# Substitutions in a minibinder against a MazF family protein

The target is a MazF family transcriptional regulator from the DPANN group: MRMQENGHENMLEISKGEIWLIDLPEGMGHEQKGKRPGIVAAGVKQTSIAIILPLTGEMDKARFAWTHPIAPSKENGLDKESVCLVFQMRSLDKQRLIHKFGKIEKKDMEAIDAILADMLKLERRS

The starting binder is an 84-residue helical design: MDKKLEKAMKEVSGYSDRVVKALKEALGNYSEEELLELFNNPDQLGAVVILILQYAGLTEEEIIEGLEFMKKVAEKYKKEYFNQ

Folding the sequences together gives this model.
Amino acid sequence: MRMQENGHENMLEISKGEIWLIDLPEGMGHEQKGKRPGIVAAGVKQTSIAIILPLTGEMDKARFAWTHPIAPSKENGLDKESVCLVFQMRSLDKQRLIHKFGKIEKKDMEAIDAILADMLKLERRS
Amino acid sequence: MDKKLEKAMKEVSGYSDRVVKALKEALGNYSEEELLELFNNPDQLGAVVILILQYAGLTEEEIIEGLEFMKKVAEKYKKEYFNQ
């Protein structure tokens, strides 16, 4: 007899485009670290792995390649303008996702997906 | 394709042709500089592998397989690079 567990609660439900407060580990170079918002780019359902794109409030970062500005909204839960640093994508354990702010708008996720395909040198079309 | 990457991928056997082919096609476009940076950053490597395989339409089981495959490839690649 197994203990009563709510499977989706224990398996942390995440979906593409959700914005979470995440605990980013120390990286190399100019990578973002510490607690900050991040976008879920993907998850692997049978694992504890999530692909995270960190956000920064440093708007001058929007000048760099493979970035995307995101305006705050009620739906996405951000309180200020942010920049998604797509080039700093990381695979992280879902335990590093602390709490959900909301979900980005479809247009923003589509723009980020195009950046991901370009950055990964893929010739994929939607 | 980078010669060290090609050698490392050949040395890691036991993985499905779909997984190996998808990763060869995508990572074959990477320079030595990009590969070294990637293989020294396990969290970035995992993200790249997952996304490449998802975009290629592979199954979740194949994506998990690809993560294991590329862990082994990265180890062999770094060994080959530093043994010089």

The binder's fourth helix lies across the target's hydrophobic Ile51, Met89 and Leu120. Its fifth helix meets the target loop from Val44 to Thr47, and binder residues Asn29, Tyr30 and Glu34 surround target Lys121. All structures and binding effects here are computed, and none has been tested experimentally.

Each candidate is compared with the template, the best design so far. Substitutions are always in the binder.

## Ile52 to Val and Ile64 to Leu

This variant is predicted to bind less strongly. Val52, like the isoleucine, only grazes target Leu122, while Leu64 loses the contacts with target Val44 and Thr47. Binder Asn29 also loses its hydrogen bond to target Lys121. Neither substitution can be singled out, and the template stands.

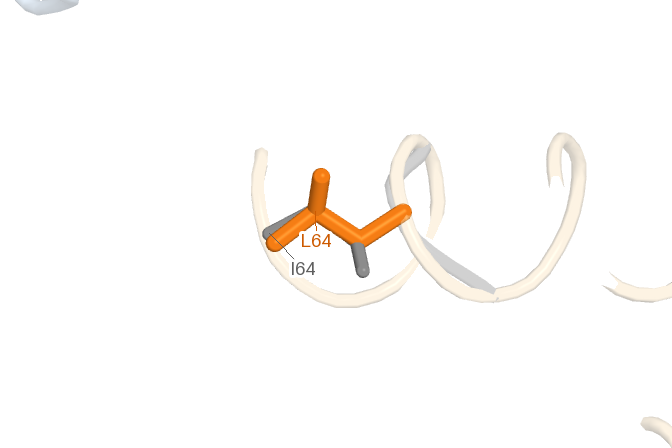
Ile64 to Leu, with the old binder overlaid on the new pose and no target residue near enough to draw; close-ups show old side chains gray, new ones orange and target residues blue. In every panel, a dashed line is a polar contact in that particular model; the text follows the consensus of the predictions, so the two can differ.

## Leu51 to Pro

It would seem that proline here lowers predicted affinity. Leu51 rests against target Met89 and Leu120, whereas the variant cannot be placed reliably. Proline lacks a backbone NH and likely distorts the fourth helix, so leucine stays.

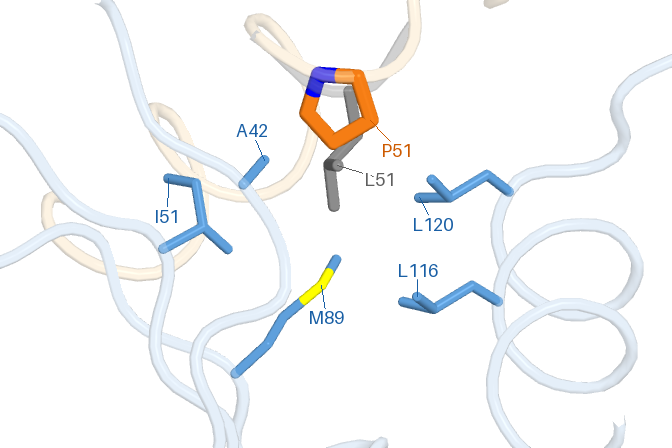
Leu51 to Pro, beside target Ile51, Met89 and Leu120.

## Ala47 to Asn

Swapping in Asn47 is predicted to give a weaker binder. Alanine nestles against target Ile51, Met89 and Arg90. Asparagine trades that fit for a hydrogen bond to target Ser91, while binder Asp43 loses its backbone pairing with that serine. The larger, polar group seems a poor match, and we keep alanine.

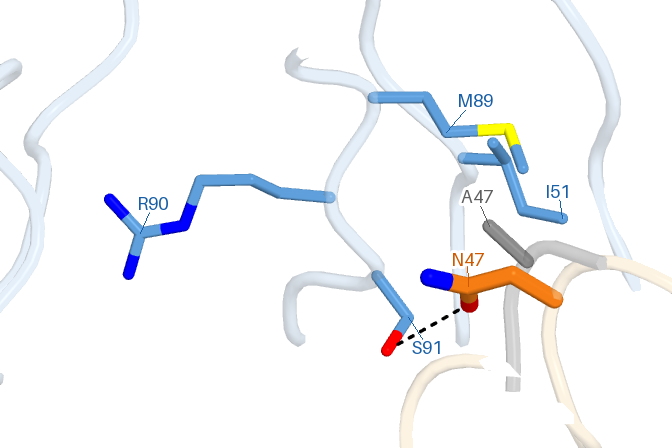
Ala47 to Asn, with target Ile51, Met89, Arg90 and Ser91.

## Asn40 to Phe

If we introduce Phe40, we expect steady binding. Asn40 only brushes target Met28, and the ring finds no lasting partner, suggesting a peripheral position. The template is unchanged.

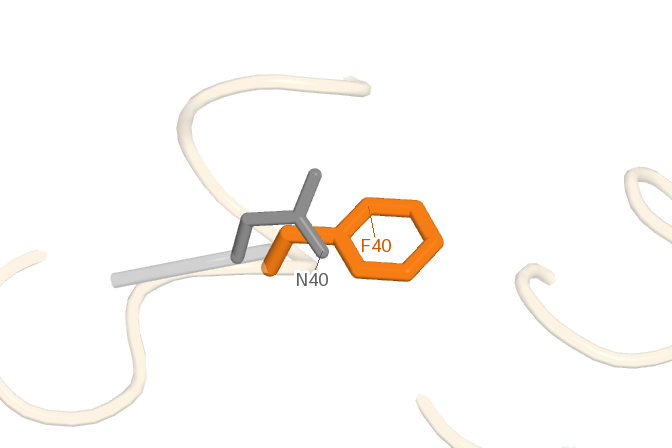
Asn40 to Phe, with no target residue in range.

## Ala26 to Asn and Glu60 to Phe

This variant is predicted to bind far less strongly and is dropped. Ala26 has no persistent target contact, but Glu60 lies along the target loop, hydrogen-bonding to the backbone of Lys45 and Gln46. Phenylalanine cannot make those bonds, which may explain why no dependable pose emerges, though Asn26 could contribute.

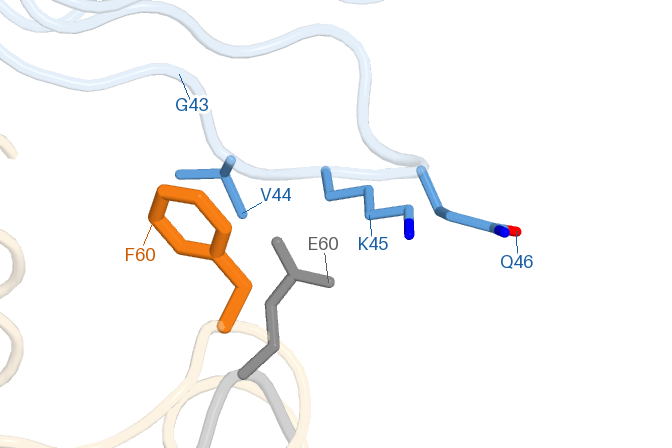
Glu60 to Phe, by target Val44, Lys45 and Gln46.

## Tyr55 to Leu and Glu60 to Tyr

The pair would seem to leave predicted affinity much lower. It removes both the ring lying against target Leu116, Leu122 and Arg124 and the carboxylate holding the target loop. The resulting pose is too uncertain to apportion blame, and neither substitution is kept.

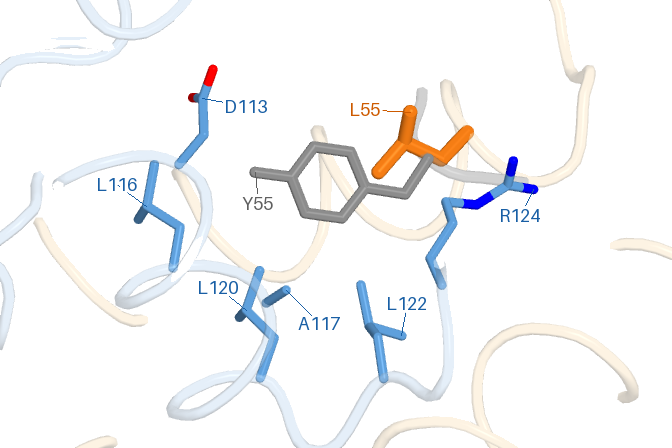
Tyr55 to Leu, overlaid on the template's pose near target Leu116, Leu122 and Arg124.

## Ser31 to Thr and Glu60 to Asp

Swapping in these two is predicted to leave an about equally good binder. Neither serine nor threonine at 31 engages the target. The shorter Asp60 loses target Gln46 but still touches Val44 and bonds to the Lys45 backbone, so keeping a carboxylate may suffice. The template stands.

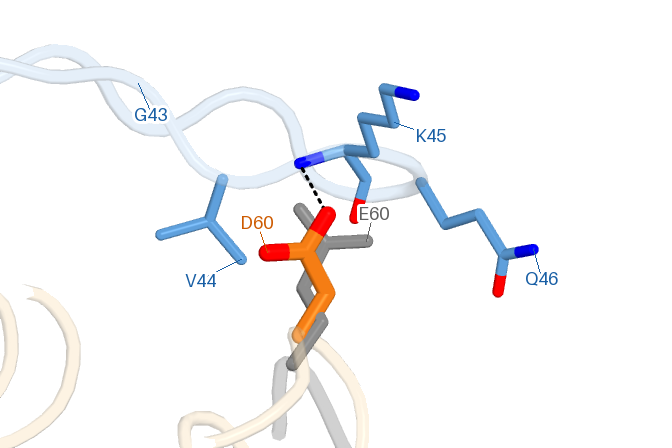
Glu60 to Asp, alongside target Val44, Lys45 and Gln46.

## Leu51 to Lys

If we introduce Lys51, the prediction is much tighter binding. Lysine's aliphatic stem preserves leucine's contacts with target Met89 and Leu120, but its charge sits near target Lys16, and binder Val48 loses touch with Met89. These contacts do not explain the gain. This candidate becomes the template.

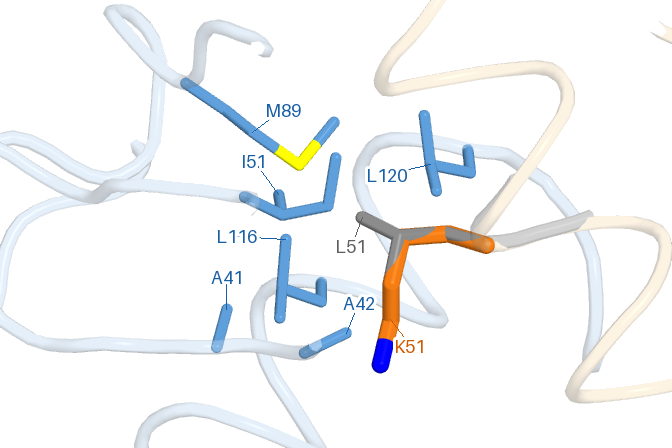
Leu51 to Lys, among target Ile51, Met89 and Leu120.

## Ala47 to Ile and Glu61 to Met

This variant is expected to bind far less strongly. In the template, Glu61 merely skims target Gln46, while Ala47 fits closely against target Ile51, Met89, Arg90 and Ser91. No reliable pose is found; crowding by the branched isoleucine is a plausible but unisolated cause. Both are discarded.

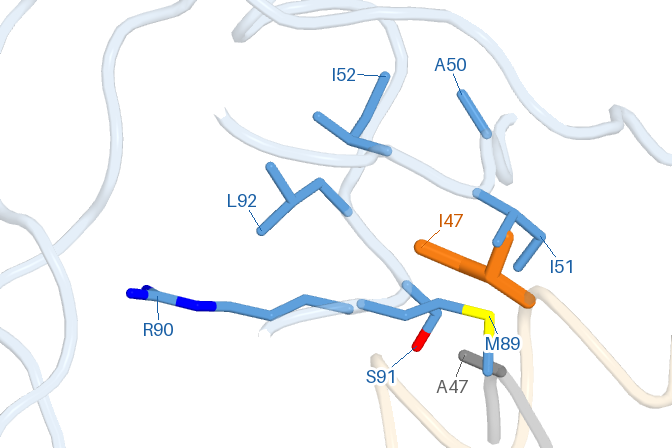
Ala47 to Ile, overlaid on the template's pose by target Ile51, Met89, Arg90 and Ser91.

## Ala8 to Ser

It would seem that Ser8 leaves predicted affinity about where it was. Neither residue, on the first helix, makes sustained contact with the target, and alanine stays.

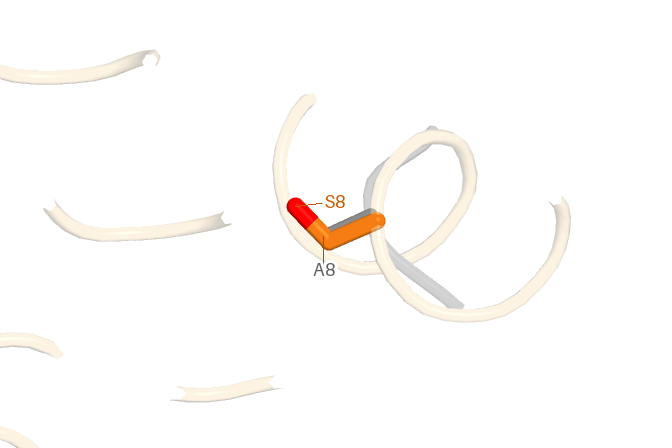
Ala8 to Ser, with no target residue nearby.

## Ile50 to Leu

Swapping in Leu50 is predicted to give a much weaker binder. Ile50 sits against target Val44 and Ile51, and with leucine the binder has no trustworthy placement. The two are isomers, so branching presumably matters here beyond hydrophobicity. We retain isoleucine.

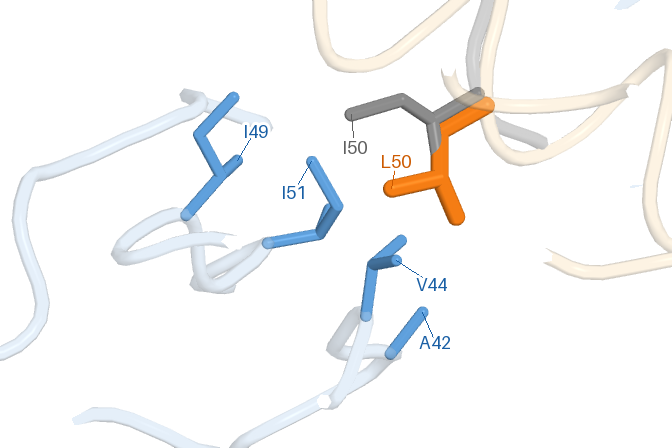
Ile50 to Leu, next to target Val44 and Ile51.

## Glu60 to Trp and Ile64 to Trp

If we introduce both tryptophans, we expect far looser binding. Glu60's bonds to the target loop and Ile64's contact with target Thr47 give way to an uncertain pose. The indoles may be too bulky for this edge, and the template stands.

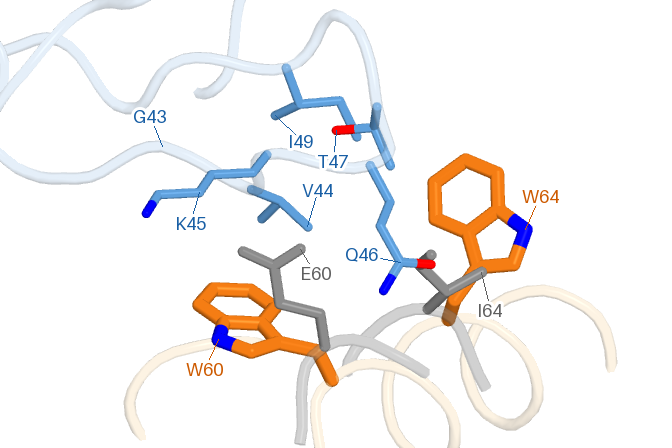
Glu60 and Ile64 to Trp, overlaid on the template's pose along target Val44 to Thr47.

## Tyr30 to Arg

The Arg30 variant is predicted to bind less strongly. Tyrosine lies against target Leu120 and Lys121 and hydrogen-bonds to the Leu120 backbone. Arginine only grazes Leu120, and binder Asn29 loses its bond to Lys121. A flexible cation seems a poor replacement for a ring beside that lysine, so tyrosine stays.

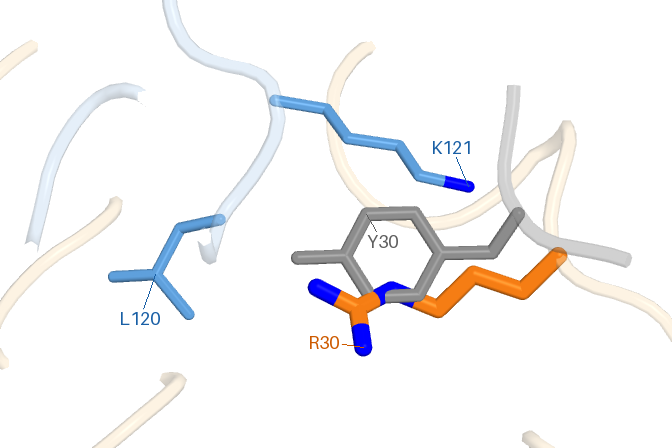
Tyr30 to Arg, with target Leu120 and Lys121.

## Ala22 to Val and Val48 to Ala

Together these would seem to leave predicted affinity higher. Position 22 stays off the interface. Val48 leans on target Leu120, whereas alanine only brushes it and Met89, and binder Lys51 exchanges target Met89 for target Ile51. The helix may settle better, but neither substitution can take sole credit. Both enter the template.

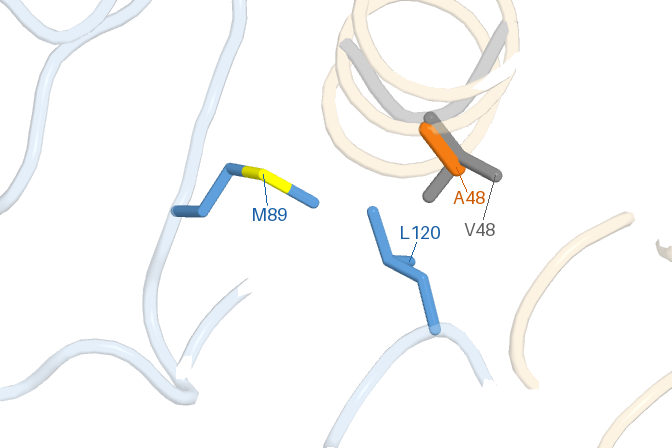
Val48 to Ala, facing target Met89 and Leu120.

## Lys51 to Leu and Ile64 to Leu

Swapping in both leucines is predicted to give a stronger binder, our new template. Leu51 keeps target Leu120, loses target Ile51 and removes the like charge near target Lys16. Leu64 touches target Thr47 as isoleucine did. Charge relief is a tempting explanation, but lysine did far better than leucine earlier, so the surrounding substitutions probably matter.

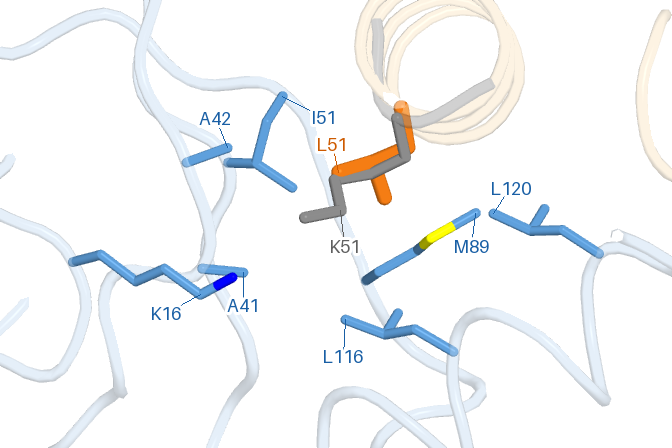
Lys51 to Leu, with target Lys16, Ile51, Met89 and Leu120.

## Tyr30 to Lys and Asp43 to Gly

If we introduce this pair, we expect much looser binding. Lys30 gives up tyrosine's hold on target Leu120 and Lys121 and just skims Met119. Gly43 keeps the backbone bonds to target Ser91 but loses aspartate's contact with Arg90. Either loss could matter, and the template stands.

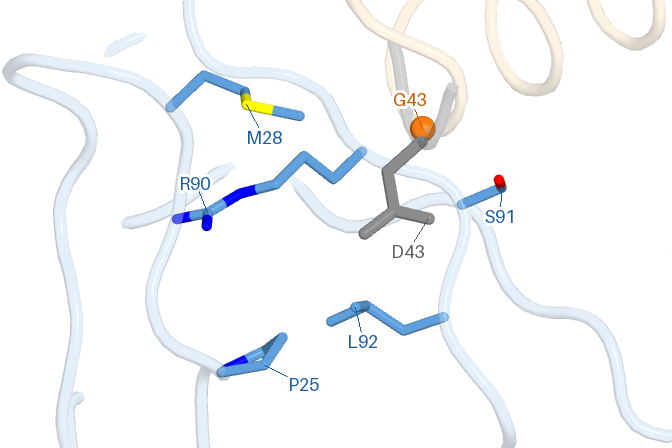
Asp43 to Gly, near target Arg90 and Ser91.

## What the target asks of a binder

The best design carries Ala22 to Val, Val48 to Ala and Ile64 to Leu, and is predicted to bind far better than the start: MDKKLEKAMKEVSGYSDRVVKVLKEALGNYSEEELLELFNNPDQLGAAVILILQYAGLTEEEILEGLEFMKKVAEKYKKEYFNQ

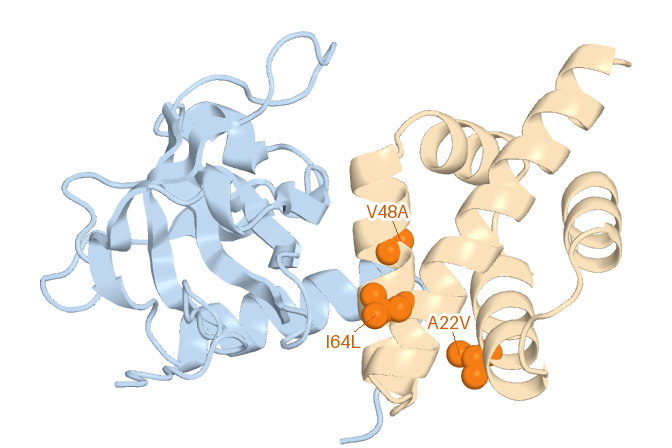
The final complex, with the target pale blue, the binder pale orange and side chains differing from the start as orange spheres.

The predictions favor a closely fitting fourth helix, with a small Ala47 against target Ile51, Met89 and Arg90, and Ile50 against target Val44 and Ile51. Binder position 51 suits an aliphatic stretch over target Leu120, leucine or lysine depending on context. Alanine at 48 is favored, at least alongside Val22.

Around that core, the models favor a carboxylate at 60 for the target Lys45 backbone and Tyr30 against target Leu120 and Lys121. The best design also retains Asp43 at target Arg90 and Ser91, Tyr55 on target Leu122, and Glu34's salt bridge to target Lys121, though their individual worth is unresolved.

The predictions disfavor proline at 51, leucine at 50, larger residues at 47 and cations at 30. Aromatics at 60 also look best avoided, although each came with a second substitution.